Side-chain recognition between a minibinder and a Nostoc antitoxin

The target is a protein from the cyanobacterium Nostoc, annotated as an addiction module antitoxin, and the sequence used may represent one domain of it.

Target sequence: MSEQPFIQVEAAPTFNRNLRTLAKKYRSIRSDIQPVIEQLERGDLPGDRISGISYEIFKLRVRNSNIQKGKSGGYRLIYYLKTAKGIILLTIYTKSEQGDITADELTSIIADYEQHAAREDEDVKNNSSTELL

Starting binder, a helical chain of 81 residues: DVMLAQAHLRYPRRIVTNPRAWEAYHRALTRIVLFNDDPEVIIRLIRGANREFLRGLTPEEARRARRALRDLVRRIRERHQ

Backbone model:
């Protein structure tokens, strides 16, 4: 049997910002999402696909170990299956914030990610140029 | 920092022929940049992960990977000055 394929998991700037903000309130958020990252890297695609958008995007509930059992406030983690081997973590928020994320917001998050990725790739290429004569 | 690490990872992928070494490095860096806030902690942990990565590389690949790491460290520090 062939080994499970390696899946690259990256994060959009929006995901990173929201994660850091939530971490100030919920100290265990990083340990709560670590098993999800491991699932994604194995090629497991948990959660429900979001309809009404052309991108292959999934919404996953993640237990928030910092809140009382039975209380509202679990995390919603949104990820984008960009390629067969590439996943982008788009955003994370709590259910207690009450907002369902819209297709327009997700499109904006993806556009922002693509712009940052292109800029950083250009910067790396410029700084990693071969030695001048 | 997360975008810097991701750009850094794409560069070594192009110069490395050992995909398992690169995949292990990718997993380590993803966790490092997502799970740590202090740039000096991030740099220290990336250096440790890079040492393991270099062990799976040819000497030429390792020289290139070391250069790429030095550039990444400099850029992380500049963004946190």
């Amino acid at each position: 049997m062939s080994e499970q394929p390696f899946i690259q998991v990256e994060a959009a700037p929006t995901f990173n910002r929201n994660l850091r903000t939530l971490a100030k309130k919920y100290r265990s958020i990083r340990s709560d999402i670590q098993p999800v990252i491991e699932q994604l890297e194995r090629g497991d695609l948990p959660g429900d696909r979001i309809s009404g958008i052309s991108y292959e995007i999934f919404k996953l509930r993640v237990r928030n170990s910092n809140i009382q059992k039975g209380k509202s406030g679990g995390y919603r983690l949104i990820y984008y299956l960009k390629t067969a081997k590439g996943i982008i973590l788009l955003t994370i928020y709590t259910k207690s914030e009450q907002g369902d994320i819209t297709a327009d917001e997700l499109t904006s998050i993806i556009a922002d990610y693509e712009q940052h990725a292109a800029r950083e790739d250009e910067d790396v290429k410029n700084n990693s140029s071969t030695e001048l004569l | 920092d997360v975008m810097l690490a991701q750009a850094h990872l794409r560069y070594p992928r192009r110069i490395v022929t050992n995909p398992r070494a690169w995949e292990a490095y990718h997993r380590a860096l993803t966790r490092i940049v997502l799970f740590n806030d202090d740039p000096e902690v991030i740099i220290r942990l990336i250096r440790g992960a890079n040492r393991e990565f270099l062990r799976g590389l040819t000497p030429e690949e390792a020289r290139r990977a070391r250069r790429a790491l030095r550039d990444l460290v400099r850029r992380i520090r500049e963004r946190h000055q």

The target's site takes in Phe6 and the strand after it, a helical surface running from Pro13 to Glu41, and a late helix rich in acidic residues such as Glu120 and Asp123. The binder meets it mainly with its first, second and fourth helices. All structures and effects described here come from computation, and none has been confirmed by experiment. Each round makes replacements in the current lead, the best design so far, and is judged against it.

Round 1 changes tyrosine 11 to lysine, which is predicted to strengthen binding. In the binder's first helix, the tyrosine rests against target Val124. Lysine keeps that contact and adds a hydrogen bond to target Ser128, so a flexible chain with a polar tip seems to suit these neighbors. Binder Arg75 also reaches target Asn127. The variant becomes the current lead.

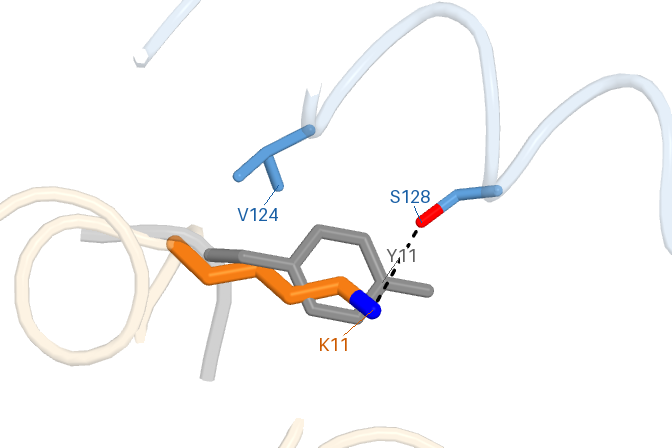
Tyrosine 11 to lysine beside target Val124 and Ser128, with the old side chain gray, the new one orange and target residues blue. Throughout, dashed lines are the polar contacts of just the one model drawn; the text counts only contacts that most of the models share.

In round 2, arginine 13 to aspartate and leucine 69 to phenylalanine together lower predicted affinity sharply. Neither position, in the first and fourth helices respectively, holds a steady target contact before or after. The contacts do not explain the loss, and the lead stands.

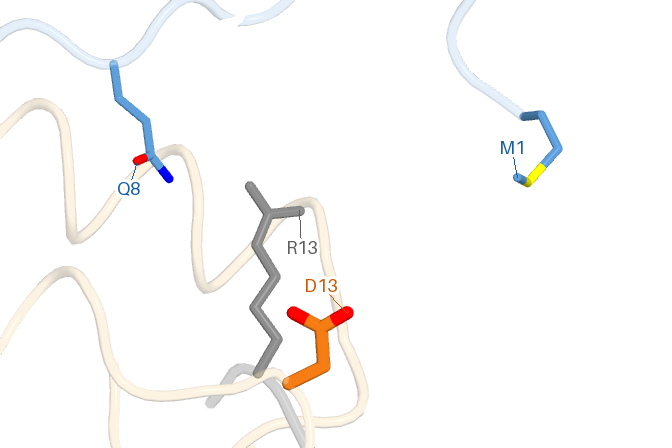
Arginine 13 to aspartate, with target Met1 and Gln8.

Round 3 takes leucine 34 to methionine, and predicted binding is weaker. This second-helix leucine lies against target Phe15. Methionine keeps the backbone hydrogen bond to target Arg30 but leans toward Ile37 and Leu89 instead, while binder Arg75 loses target Asn127. Both side chains are hydrophobic, so leucine's branched shape may matter. Leucine stays.

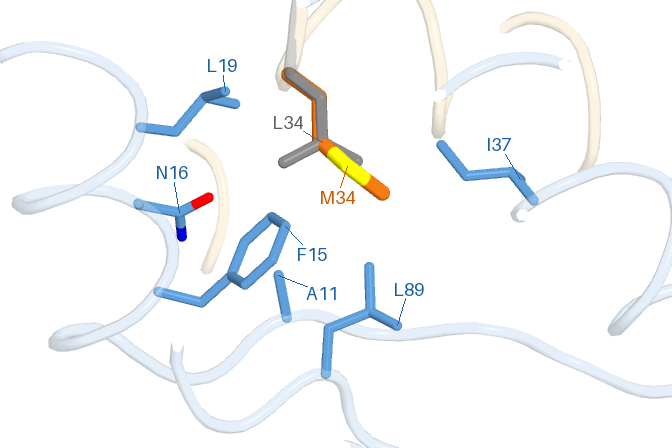
Leucine 34 to methionine among target Ala11, Phe15, Asn16, Leu19, Ile37 and Leu89.

Round 4 pairs leucine 34 to aspartate with arginine 79 to glutamate and is predicted to impair binding severely. The variant cannot be placed reliably on the target. Aspartate would bring charge into hydrophobic surroundings, and glutamate would face target Glu120, with which the fourth-helix arginine forms a salt bridge. Either could be responsible, and neither is kept.

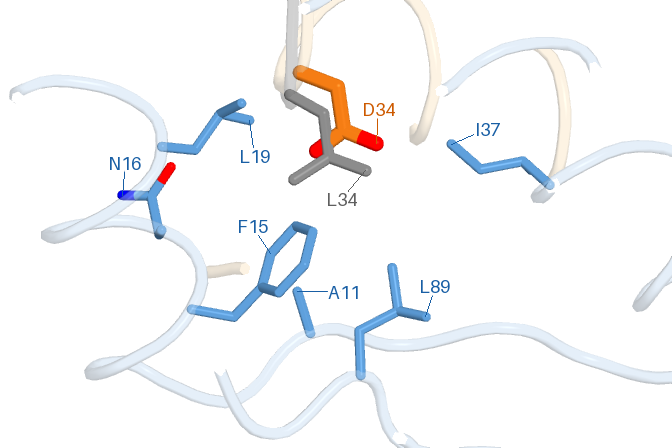
Leucine 34 to aspartate, overlaid on the earlier pose, with target Ala11, Phe15, Asn16, Leu19, Ile37 and Leu89.

With aspartate 71 to serine in round 5, predicted affinity falls. The aspartate, in the fourth helix, sits near the like charge of target Glu131, whereas serine only grazes target Asn127 and Thr130. Removing a repulsion might be expected to help, so the contacts leave this result unexplained. The lead is unchanged.

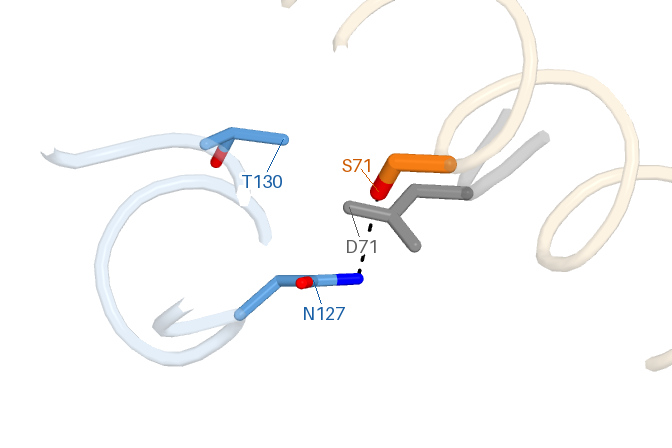
Aspartate 71 to serine near target Asn127 and Thr130.

Round 6 combines histidine 8 to tyrosine with proline 12 to leucine, and predicted binding is stronger. Neither first-helix position contacts the target steadily in either form, and binder Arg75 loses a contact with target Val124. Proline lacks the backbone hydrogen that helices use, so leucine may steady the helix, but the two effects cannot be separated. Both enter the current lead.

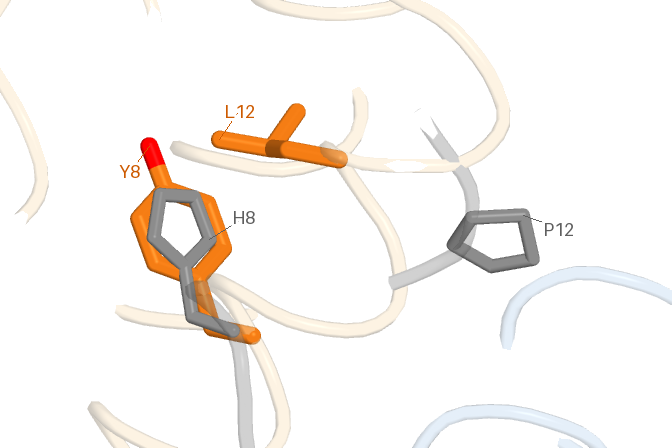
Histidine 8 to tyrosine and proline 12 to leucine, with no target residue near enough to draw.

In round 7, lysine 11 to tyrosine and histidine 26 to arginine are predicted to weaken binding greatly. Tyrosine still lies against target Val124 and Ser128, with a hydrogen bond now to the serine's backbone. In the second helix, histidine touches target Phe6 and Gln8; arginine gives up Phe6 and forms a salt bridge with target Glu41. Binder Arg75 gains salt bridges too, yet these do not rescue the variant. Round 1 suggests that tyrosine bears part of the cost. The lead holds.

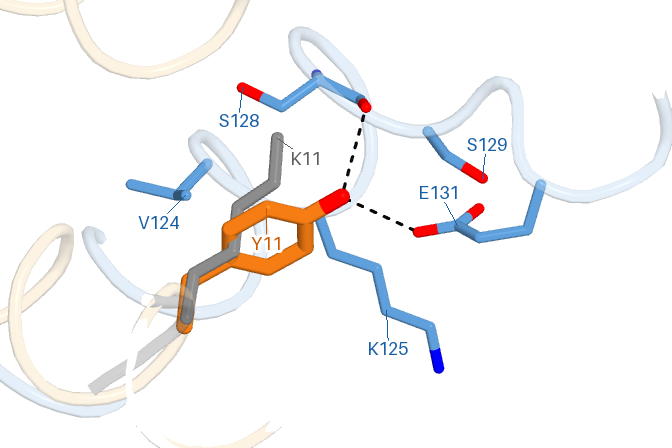
Lysine 11 to tyrosine, with target Val124, Lys125, Ser128, Ser129 and Glu131.

Round 8 brings histidine 26 to tryptophan and arginine 79 to lysine, and predicted affinity falls steeply. The larger ring keeps target Phe6 and Gln8 and reaches Glu10, but binder Gln6 loses its hydrogen bond to the backbone of target Ala11. Lysine, though still positive, loses the salt bridge to target Glu120. Crowding along the strand or lysine's shorter reach could be the cause. Both are dropped.

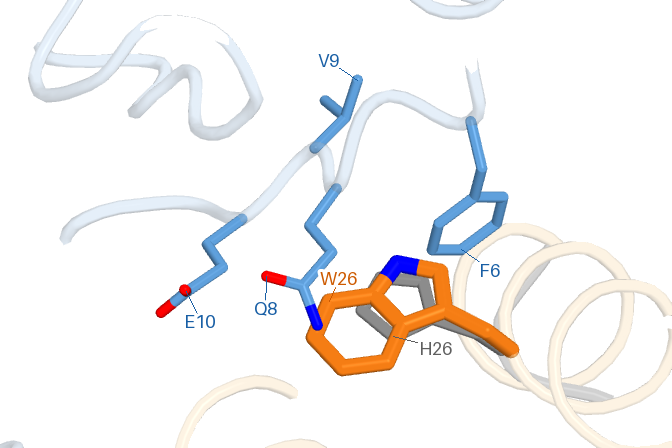
Histidine 26 to tryptophan beside target Phe6, Gln8, Val9 and Glu10.

Round 9 introduces leucine 34 to aspartate, phenylalanine 35 to histidine and arginine 79 to isoleucine. Predicted binding is far weaker, and no dependable arrangement of the complex emerges. In the lead, Leu34 meets target Phe15 and Leu19, and Phe35 lies against target Leu19, Arg30 and Ile33. The replacements would make this hydrophobic pair polar and remove the charge facing target Glu120, all plausible costs. None is retained.

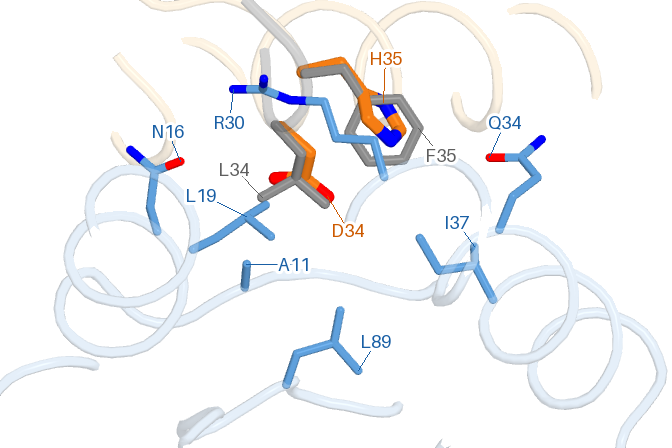
Leucine 34 to aspartate and phenylalanine 35 to histidine, overlaid on the earlier pose, with target residues including Leu19, Arg30 and Ile37.

In round 10, arginine 20 to lysine and glutamate 23 to leucine leave predicted affinity about level. Binder position 20, in the second helix, has no steady target contact either way, and leucine touches target Phe6 as glutamate does. That ring gains a contact with binder Pro19 but loses binder His26 and Arg27, so the exchanges may cancel. The lead remains.

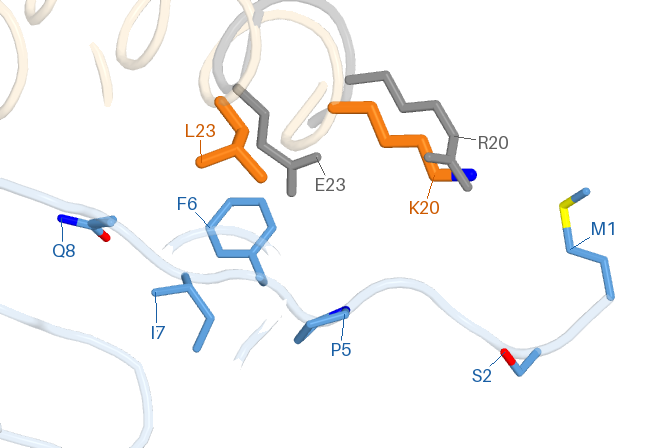
Arginine 20 to lysine and glutamate 23 to leucine, with target Met1, Ser2, Pro5, Phe6, Ile7 and Gln8.

Round 11, arginine 20 to tryptophan with phenylalanine 35 to tyrosine, is predicted to impair binding heavily. The variant's position on the target is uncertain. Since binder Arg20 has no steady partner, suspicion falls on the tyrosine hydroxyl, which may fit poorly near target Leu19 and Ile33, although tryptophan cannot be cleared. The pair is set aside.

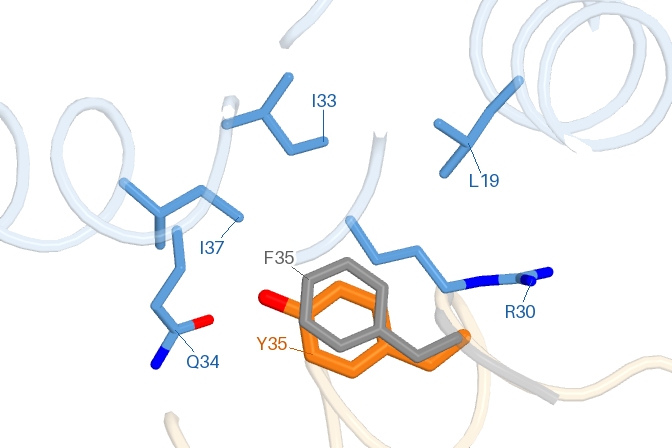
Phenylalanine 35 to tyrosine, overlaid on the earlier pose, with target Leu19, Arg30, Ile33, Gln34 and Ile37.

Round 12 changes leucine 4 to glutamine and arginine 20 to isoleucine, and predicted binding is much weaker. The first-helix leucine rests on target Glu120; glutamine finds no steady partner, and position 20 still has none. The binder shifts: its Met3 leaves target Tyr113 and Ala117 for Ala12 and Asn16, and its Arg10 loses the salt bridge to target Asp121. Leucine may help seat this helix, though its role is not isolated. The lead is kept.

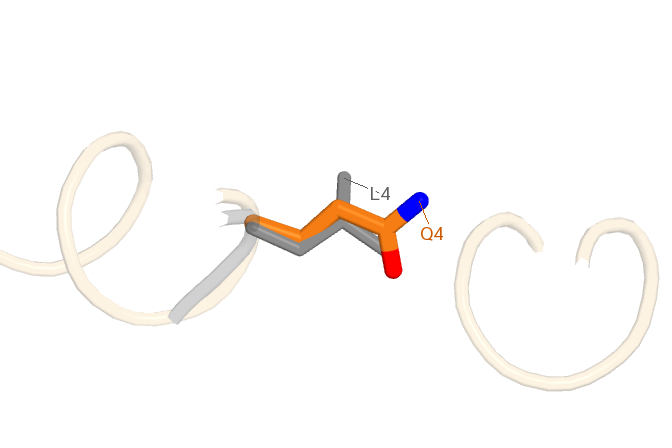
Leucine 4 to glutamine, with the old binder overlaid on the new pose and no target residue near enough to draw.

In round 13, leucine 29 to phenylalanine, asparagine 50 to phenylalanine and aspartate 71 to serine are predicted to improve binding. Positions 29 and 50, in the second and third helices, have no steady target contact before or after. Serine again removes the charge near target Glu131 and brushes Asn127. Binder Trp22 gains a hydrogen bond to target Gln8 and binder Arg75 a salt bridge to target Asp123, while binder Leu34 eases away from target Phe15 and Leu19. Serine alone was unfavorable in an earlier lead, so the phenylalanines may help indirectly, perhaps through the binder's own packing. All three join the current lead.

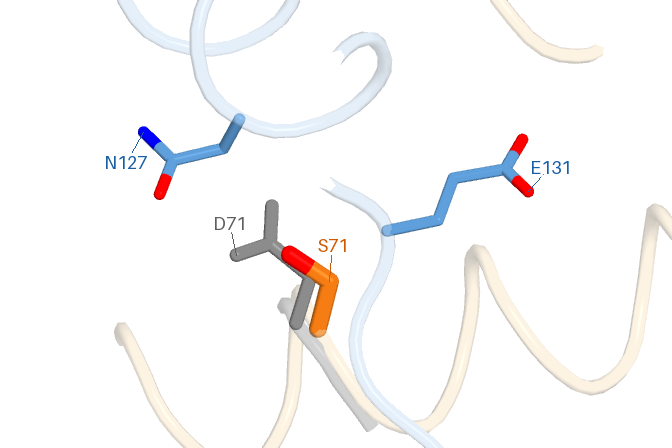
Aspartate 71 to serine, with target Asn127 and Glu131.

Round 14 applies arginine 13 to histidine, arginine 67 to asparagine and arginine 70 to methionine, and predicted binding is essentially unchanged. Histidine turns a glancing contact with target Gln8 into a hydrogen bond. In the fourth helix, asparagine keeps little of the arginine's contact with target Glu131, and position 70 has no steady partner either way. These effects may be small or offsetting, and the lead stays.

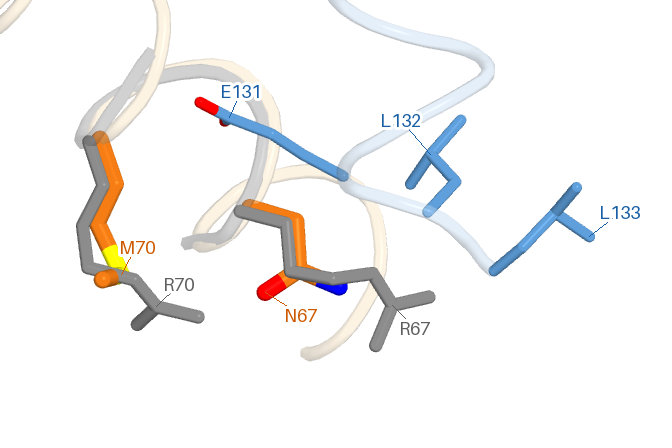
Arginine 67 to asparagine and arginine 70 to methionine near target Glu131, Leu132 and Leu133.

Round 15 tries arginine 67 to serine alone, and predicted affinity holds roughly steady. The short serine only skims target Glu131, against which the arginine lies. That contact, near the target's chain end, appears to contribute little. The replacement is not adopted.

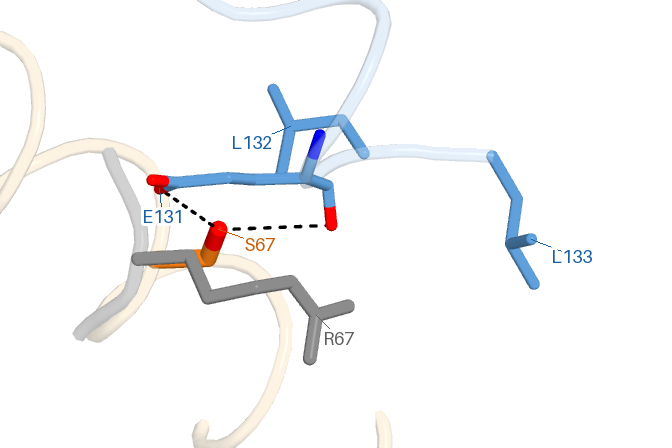
Arginine 67 to serine near target Glu131, Leu132 and Leu133.

In round 16, tyrosine 8 to asparagine and leucine 34 to tyrosine bring a large fall in predicted affinity. Position 8 grazes target Val124 in both forms. Leu34 lightly touches target residues including Leu19, Ile37 and Leu89, whereas tyrosine reaches Glu10 and hydrogen-bonds to the backbone of Val9 and Ala11. Meanwhile binder Phe35 loses target Ile37, and binder Arg27 loses a contact with target Glu41. The bulkier ring may displace the second helix, though losing Tyr8 could also matter. Neither is carried forward.

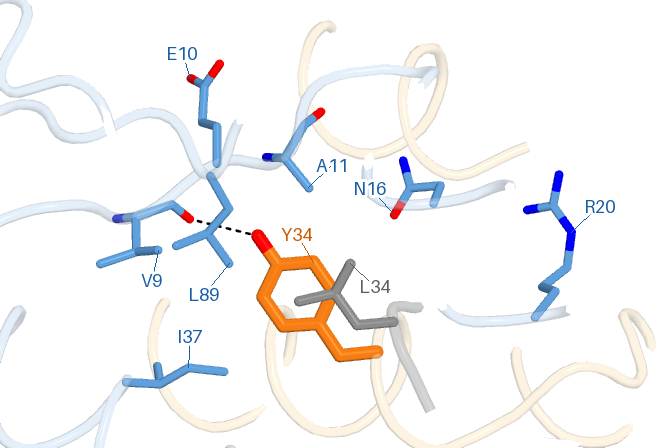
Leucine 34 to tyrosine among target Val9, Glu10, Ala11, Asn16, Arg20, Ile37 and Leu89.

Round 17 makes the replacements arginine 31 to lysine, leucine 34 to phenylalanine and arginine 79 to leucine, and is predicted to weaken binding drastically. No trustworthy placement is found. In the lead, Arg31 of the second helix forms a salt bridge with target Glu41, and Arg79 pairs with target Glu120 and Asp123. Lysine shortens the first, leucine uncharges the second, and phenylalanine may crowd position 34. The blame cannot be divided, and the lead stands.

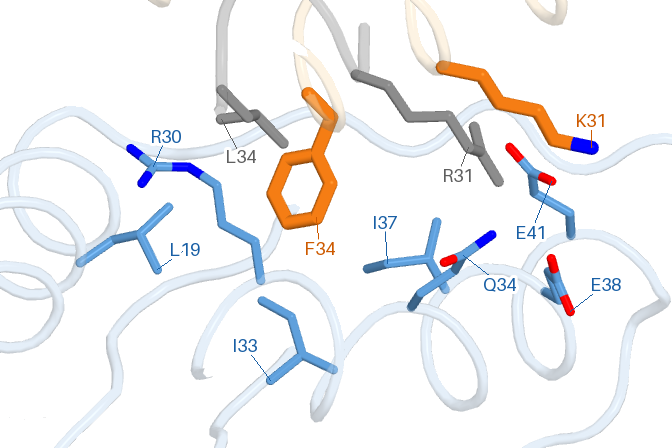
Arginine 31 to lysine and leucine 34 to phenylalanine, with target residues including Leu19, Ile37 and Glu41.

The best design overall is the lead from round 13, carrying Tyr8, Lys11, Leu12, Phe29, Phe50 and Ser71. Its predicted binding is far stronger than that of the starting binder, and its interface is modelled with confidence.

Final binder: DVMLAQAYLRKLRRIVTNPRAWEAYHRAFTRIVLFNDDPEVIIRLIRGAFREFLRGLTPEEARRARRALRSLVRRIRERHQ

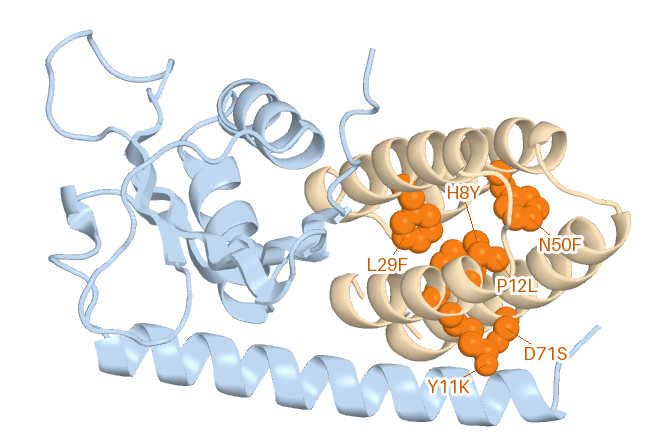
The final complex, with the target pale blue, the binder pale orange and the side chains that differ from the start as orange spheres.

Against this target, the predictions favor a closely fitted hydrophobic pair: binder Leu34 near target Leu19 and Leu89, and Phe35 against target Ile33 and Ile37. Every variant altering either has weaker predicted binding, though only methionine 34 is tested alone. Charge, added polarity and extra bulk are best avoided there.

The predictions also favor arginines facing the target's acids: binder Arg27 and Arg31 at Glu41, Arg10 at Glu10 and Asp121, Arg75 at Asp123, and Arg79 at Glu120 and Asp123. No variant lacking Arg79 holds up, even with lysine, although each carries other replacements. In the first helix, the favored design keeps hydrophobic Met3 and Leu4 and places lysine rather than tyrosine at position 11, beside target Val124. Along the target's strand, it keeps Gln6 bonded to the backbone of Ala11, Trp22 bonded to Gln8, and a compact His26 beside Phe6. Binder position 67 tolerates change. Finally, the predictions can favor replacements outside the contact surface, while added hydrogen bonds or salt bridges alone are no assurance of stronger predicted binding.